Shaping a minibinder for a cyanovirin-N domain protein

The surface this binder covers, on a cyanovirin-N domain-containing protein from Nectriaceae, is chemically mixed. It has a hydrophobic patch of tyrosine, leucine and valine, a more polar region dotted with aspartates, and a greasy stretch near the N-terminus. Every structure and outcome here is a computed view of the interface, not a lab measurement.

The target sequence: MKFFAALSLFAVSAIAADWGQSCDDEVLDNTTGILTAQCNNGDGKGTFVDAELDLYGCLKYTSSKISAPGGDGTFGDVCKDCSVYRLDDAIYGVLGVTRPWISCTCDGATEPVTLNLDITSITNVYGVLVCSR

The starting design, a helical minibinder of 94 residues: DLEEALKKQFEPFIEIIQDEKISEEEKLKRTKKFFMVVSNKVDKNRNDEEFKKFMLELLDKYIEKVEELLKEKDSEIYKIALANLLLIKEKVLQ

Structure prediction before any mutation:
């Protein structure tokens, strides 16, 4: 058909800002603050590689909120018992989109503090998780 | 469990592209999200022959559906959906 020459698959690129859409099987070691995951490296061949990120080095806790980037190395001192998990995207969940979230018990907060890690500066770059500081 | 999740994902997509209340811009955004997710799942499961067999059956079903939709309406979104379904099928067959 005459349309095929102009079309390309909507697929994972080599640089993917919504890292949760190109990575899965993420696990947080809440003692070290290291996040590990299996990430599509965007080579067009479907290659998944082991990725690591010093997540606590990326995260900042200020004014009862967790944010990224902006970590100064103090996150693990003020937030404890963190876990990571997946929730359906509020808009695109019906299409199979899930987002990685973190939940922690943090100083001065009476309820767990949470953050959608997919709307942060954390990016999958050729299968490497990076955080802009 | 993966099989049922995939079926539940495809059904809303087909409904969305047919929904006259959704703008063409929003249809395109949702189409991109849908195929990005499906493509990544195919990549993750590229060595799982049972997954590939199920995915091919699902893809063939929805390729036929979108081809029928195109017979009824000359829609750019339907063309984009068909092209992506065919490209994913090609990826699965590799």
């Amino acid at each position: 058909m005459k349309f095929f020459a102009a079309l390309s698959l909507f697929a994972v690129s080599a640089i993917a800002a919504d890292w949760g859409q190109s990575c899965d099987d993420e696990v947080l070691d809440n003692t070290t603050g290291i996040l590990t995951a299996q990430c599509n490296n965007g080579d067009g061949k479907g290659t998944f590689v082991d990725a690591e990120l010093d997540l606590y080095g990326c995260l900042k806790y200020t004014s009862s909120k967790i944010s990224a980037p902006g970590g100064d190395g103090t996150f693990g001192d003020v937030c404890k018992d963190c876990s990571v998990y997946r929730l359906d995207d509020a808009i695109y969940g019906v299409l199979g989109v899930t987002r990685p979230w973190i939940s922690c018990t943090c100083d001065g907060a009476t309820e767990p503090v949470t953050l959608n890690l997919d709307i942060t500066s954390i990016t999958n770059v050729y299968g490497v998780l990076v955080c802009s500081r | 469990d993966l099989e049922e999740a995939l079926k539940k994902q495809f059904e809303p997509f087909i409904e969305i592209i047919q929904d006259e209340k959704i703008s063409e811009e929003e249809k395109l955004k949702r189409t991109k999200k849908f195929f990005m997710v499906v493509s990544n799942k195919v990549d993750k499961n590229r060595n799982d022959e049972e997954f590939k067999k199920f995915m091919l059956e699902l893809l063939d079903k929805y390729i036929e559906k979108v081809e029928e939709l195109l017979k009824e309406k000359d829609s750019e979104i339907y063309k984009i959906a068909l092209a992506n379904l065919l490209l994913i099928k090609e990826k699965v067959l590799q």

The first mutant is E26->A + K79->R + L87->N. The binder's E26, on helix 2, grazes target Y92, while on helix 4, K79 rests on target F3 and L87 on target S8 and L9. As a variant of the starting design, it is predicted to be a far weaker binder. No reliable pose emerges, so the loss cannot be traced to any one contact.

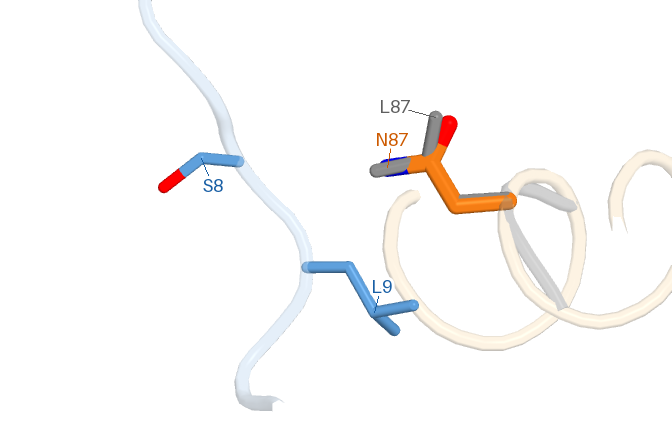
L87->N laid onto the earlier design's pose, with the old side chain gray, the new one orange, and target S8 and L9 blue. Dashes in these pictures mark polar contacts in a single prediction; the text goes by what most predictions agree on, which may be fewer bonds.

L86->M changes a helix 4 residue with no steady target contact. Relative to the starting design, it makes the predicted interaction weaker. Methionine makes no steady contact either, but helix 2 trades packing on target F10 for L9, and binder M36 loses its backbone hydrogen bond to F10. The effect is probably indirect.

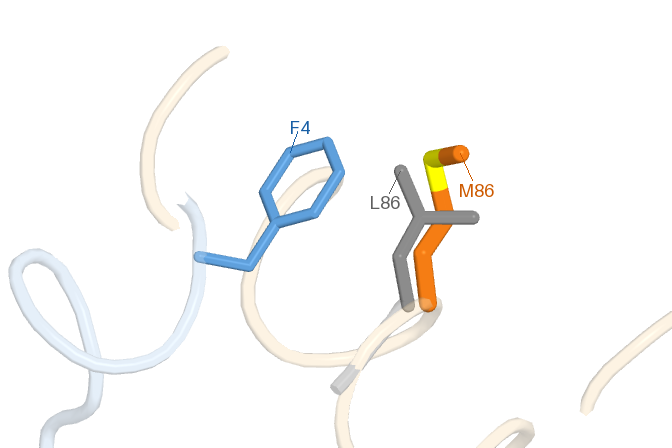
L86->M, shown with target F4.

K33->Y replaces a helix 2 lysine that forms a salt bridge with target D18 and touches Y92, close to the target's positively charged R99. Against the starting design, it is predicted to give a better binder. The tyrosine hydrogen bonds to both D18 and R99 and packs against target D18, Y92 and V97. It likely relieves charge repulsion while serving polar and hydrophobic neighbors at once. Y33 is carried forward.

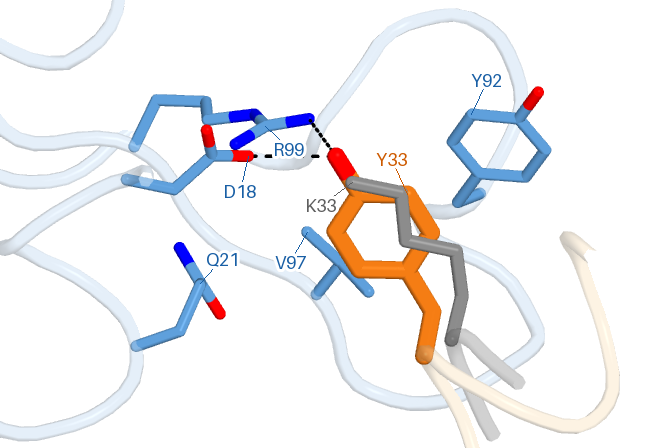
K33->Y among target D18, Q21, Y92, V97 and R99.

In K8->R + E26->N + F35->Y, the original E26 now hydrogen bonds to target Y92, while K8 brushes target V94 and F35 brushes target F10 and A11. For predicted binding, the combination is highly detrimental compared with the best design so far. The binder cannot be placed with confidence. Shortening E26 may break its hydrogen bond, though that mutation is not isolated.

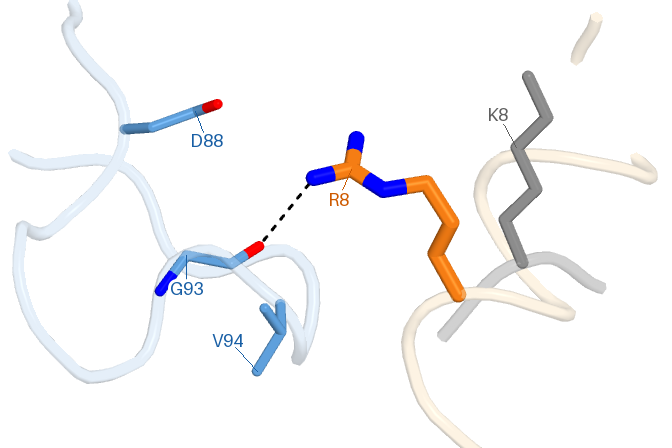
K8->R, shown with target D88, G93 and V94.

F13->W + N84->W + K91->W introduces three tryptophans. Binder F13 touches target L95, N84 hydrogen bonds to the target backbone at S8, F10 and A11, and K91 does so at A11. If these mutations are made, binding is likely to be much poorer. There is no dependable pose, but added bulk and lost hydrogen bonds are plausible causes.

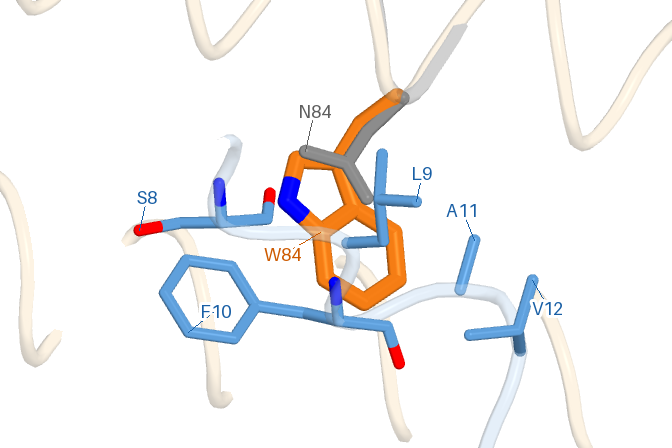
N84->W laid onto the earlier pose, beside target S8 through V12.

Next is T31->A + F34->L + I80->S + K91->E. The first three binder residues rest on target F10, L95 and S8 respectively, and K91 bonds to the backbone of target A11. This variant of the best design so far is modelled as a far weaker binder. Its placement is uncertain, perhaps because trimming several side chains together removes too much packing.

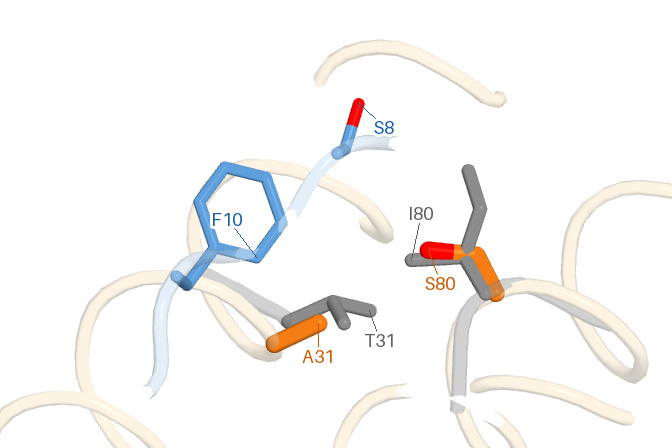
I80->S and T31->A laid onto the earlier pose, with target S8 and F10.

Y33->M replaces the binder tyrosine that links target D18 and R99. Relative to the best design so far, it weakens the computed interaction. Methionine lies against target Q21, Y92 and V97 without either hydrogen bond, suggesting that hydrophobic contact does only part of the job here.

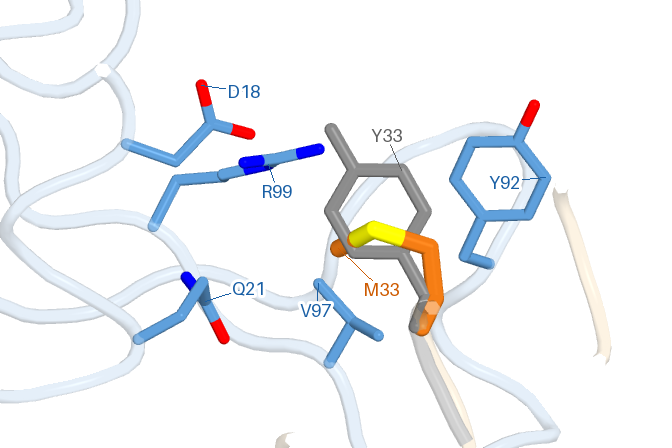
Y33->M among target D18, Q21, Y92, V97 and R99.

Q9->R + K29->I + R30->M + R46->F spans the interface. On helix 1, Q9 hydrogen bonds to the backbone of target L95. On helix 2, K29 and R30 lean on target Y92, with R30 also reaching L95, and loop residue R46 bonds to the backbone of target G46. Against the best design so far, the set is predicted to yield a better binder. R9 packs against target L95 and G96, I29 and M30 keep their predecessors' partners, and F46 covers target K45 and G46. Nonpolar side chains plausibly suit the Y92 patch better than charged ones, although the credit cannot be divided. All four mutations are kept.

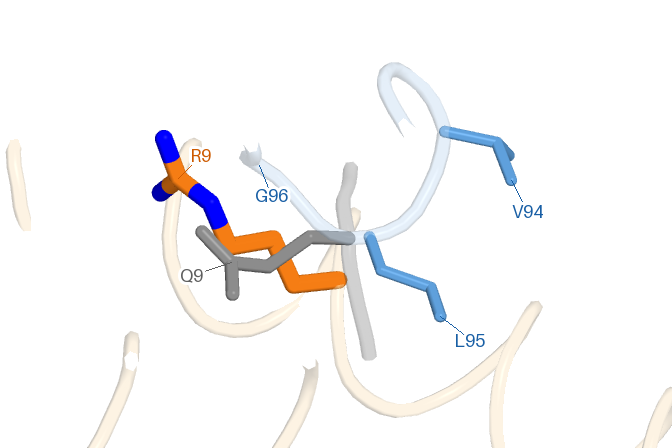
Q9->R beside target V94, L95 and G96.

In F13->L + L28->F + N84->L + K91->I, the original F13 touches target L95, and L28 and N84 touch target F10. N84 also bonds to the backbone of target A11, which K91 skims. For binding, the set is predicted to be detrimental. F28 reaches target L9 as well as F10, but L13 hardly meets L95, L84 lacks the hydrogen bond, and I91 has no steady partner. Those losses may outweigh the gains.

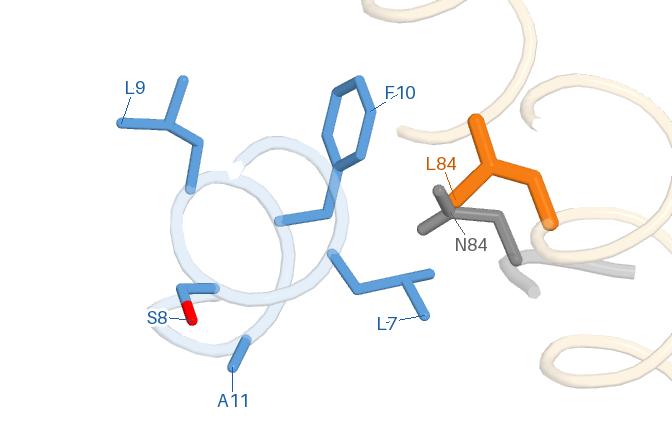
N84->L beside target L7 through A11.

P12->T + F34->L + A83->E alters three helices. Binder P12 sits against target V94 and F34 against target L95, while A83 has no steady contact. With these mutations, binding is likely to be better than in the best design so far. T12 stays on V94, L34 only grazes L95, and E83 remains without a partner. The pose shifts, adding packing between binder E26 and target Y92, and hydrogen bonds from binder N40 and Q94 to the target backbone at Q21 and G44. Repositioning may explain the gain, since the mutated residues' own contacts do not. All three are carried forward.

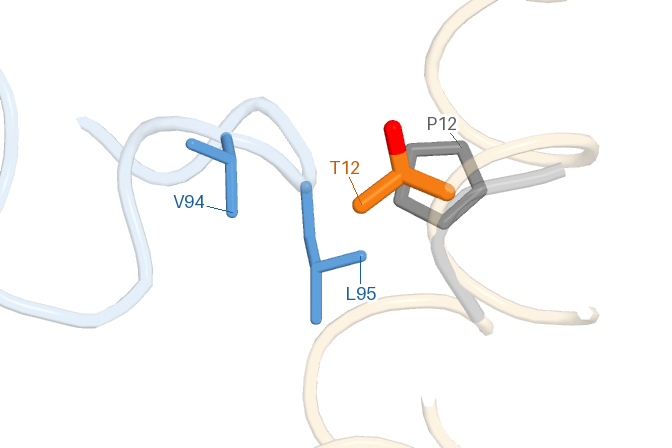
P12->T beside target V94 and L95.

Y33->F + D43->N + K44->E changes polar groups along helix 2. Y33 bonds to target D18 and R99, D43 bonds to target N40, and K44 forms a salt bridge with target D24. As a variant of the best design so far, this is a much weaker predicted binder, with no trustworthy pose. Losing the tyrosine hydroxyl and placing a negative charge near D24 could both contribute.

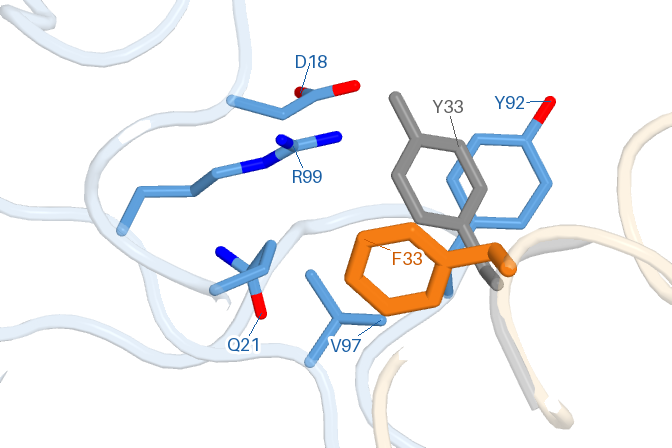
Y33->F laid onto the earlier pose, among target D18, Q21, Y92, V97 and R99.

In R9->M + L28->A + N40->H + K44->R, the original R9 lies on target L95 and G96, and L28 now has no steady contact. Binder N40 hydrogen bonds to target Q21 and N40, and K44 pairs with target D24. Relative to the best design so far, the computed interaction is about the same. M9 keeps R9's partners, A28 touches target F3, H40 bonds to target Q21 and D24, and R44 pairs with target D24 and D25. The replacements seem to do equivalent work, and they are not kept.

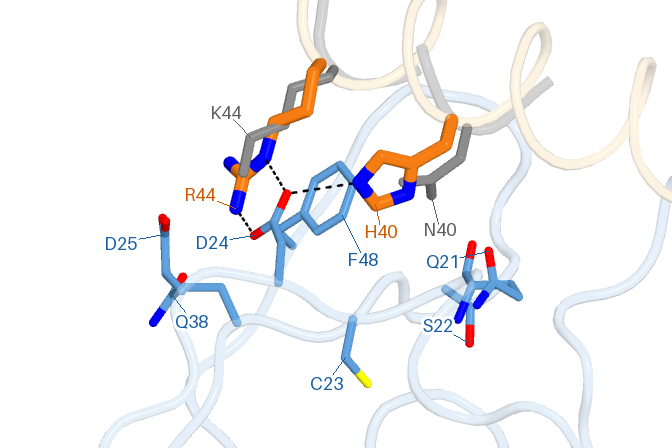
N40->H and K44->R, with target Q21 through D25, Q38 and F48.

Y33->M returns on the updated design, where the tyrosine still bridges target D18 and R99. It is predicted to leave a poorer binder than the best design so far. The pose shifts, and methionine holds target Y92 and V97 without the bridge, again pointing to the value of those hydrogen bonds.

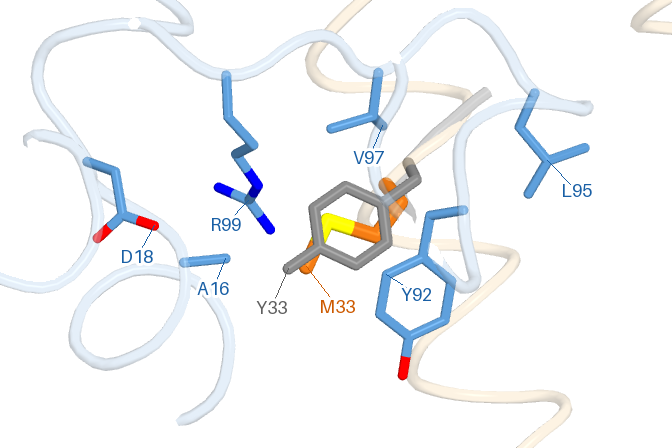
Y33->M among target A16, D18, Y92, L95, V97 and R99.

R9->Y + E26->Q + Y33->K + K44->L replaces residues whose target partners include L95, Y92, D18 and D24, respectively. For modelled binding, it is severely detrimental. No convincing pose results. Leucine cannot form the D24 salt bridge and lysine would return a positive charge near target R99, so electrostatics may be involved.

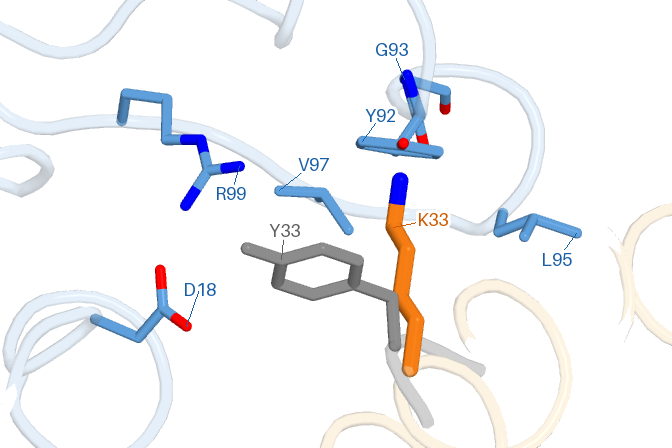
Y33->K laid onto the earlier pose, with target D18, Y92, V97 and R99.

In E26->L + K32->L + Y33->V + I80->V, the original E26 bonds to target Y92, K32 pairs with target D18, Y33 links D18 to target R99, and I80 has no steady contact. If these mutations are made, binding is expected to be far poorer. In a shifted pose, L32 meets target V12 and V33 meets target Y92 and L95, while L26 and V80 lack steady partners. The new greasy contacts apparently cannot replace the polar ones.

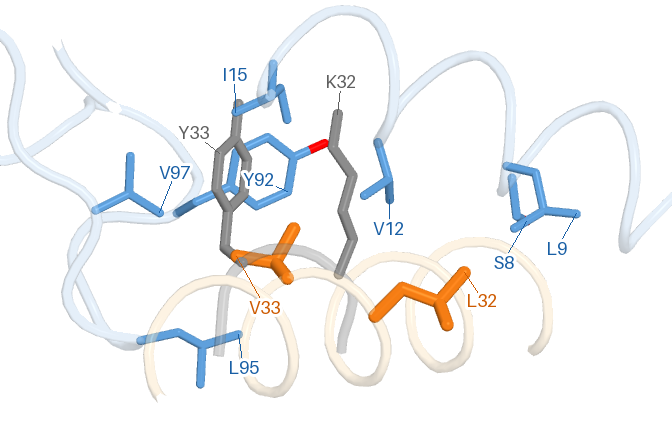
Y33->V and K32->L, with target V12, Y92, L95 and V97.

L34->A + V37->A + F46->M shrinks three hydrophobic side chains. L34 grazes target L95, V37 sits on target G96 and V97, and F46 covers target K45 and G46. This variant of the best design so far is computed to be a far weaker binder. The pose shifts and A34 settles against L95, but A37 and M46 scarcely reach the target. Lost packing at those two positions is a likely cause.

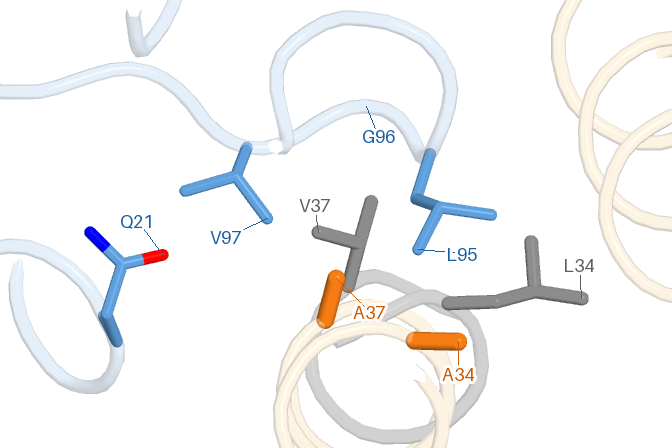
V37->A and L34->A, with target Q21, L95, G96 and V97.

In M30->F + E83->Q + K91->G, the original M30 rests on target Y92 and L95, E83 has no steady partner, and K91 skims target G44. Relative to the best design so far, the predicted interaction is essentially unchanged. F30 keeps the same partners despite a shifted pose, and Q83 and G91 make no steady contact. Position 30 seems to accept either large hydrophobic side chain. The mutations are not kept.

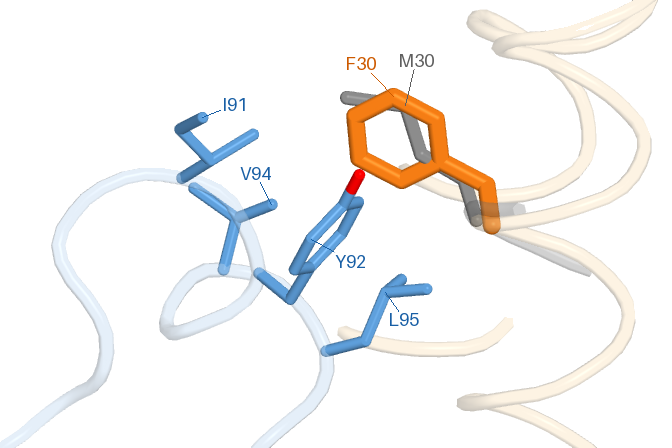
M30->F beside target I91, Y92, V94 and L95.

R9->F + V37->T + N40->L replaces R9 on target L95 and G96, V37 on target G96 and V97, and the asparagine bonded to target Q21 and N40. Against the best design so far, it is predicted to leave a much poorer binder. F9 adds contact with target V94, but T37 loses V97, L40 keeps only target F48, and binder K44 loses its salt bridge as the pose shifts. A polar group at a hydrophobic site, and the reverse, may both be mismatches.

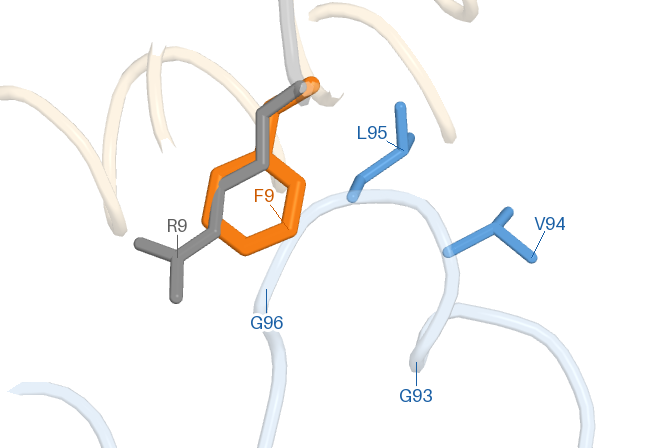
R9->F beside target G93, V94, L95 and G96.

Y33->K alone restores the starting lysine in place of the tyrosine bridging target D18 and R99. For predicted binding, it is detrimental compared with the best design so far. Lysine pairs with D18 and touches target Y92 and V97, but again sits near R99. The salt bridge apparently does not make up for that repulsion and the lost tyrosine contacts.

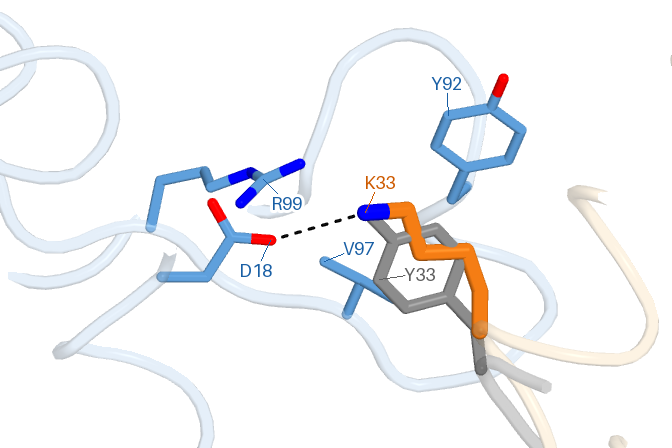
Y33->K among target D18, Y92, V97 and R99.

The best design overall carries Q9->R + P12->T + K29->I + R30->M + K33->Y + F34->L + R46->F + A83->E. It is predicted to bind far better than the start, with a confidently modelled interface.

Its sequence: DLEEALKKRFETFIEIIQDEKISEEEKLIMTKYLFMVVSNKVDKNFNDEEFKKFMLELLDKYIEKVEELLKEKDSEIYKIALENLLLIKEKVLQ

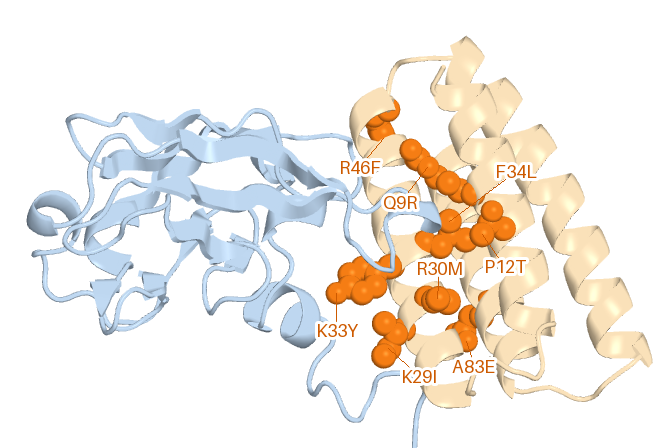
The final complex, with the target pale blue, the binder pale orange, and side chains that differ from the start as orange spheres.

The predictions favor an interface carried by the binder's helix 2. The clearest preference, isolated by single mutations, is tyrosine at position 33, which links target D18 and R99 while packing against Y92 and V97. The other lessons come from combined mutations and are less certain. Hydrophobic side chains suit binder positions 29, 30 and 37, over target Y92, L95 and V97, with positions 9 and 12 packing alongside and phenylalanine at 46 covering target K45 and G46. The polar contacts favor hydrogen bonding side chains at binder positions 26, 40 and 43, and positive charges at 32 and 44, facing target D18 and D24. The predictions argue against lysine or methionine at 33, shrinking 37 and 46 together, removing the positive charge at 44, and trading the polar contacts for grease.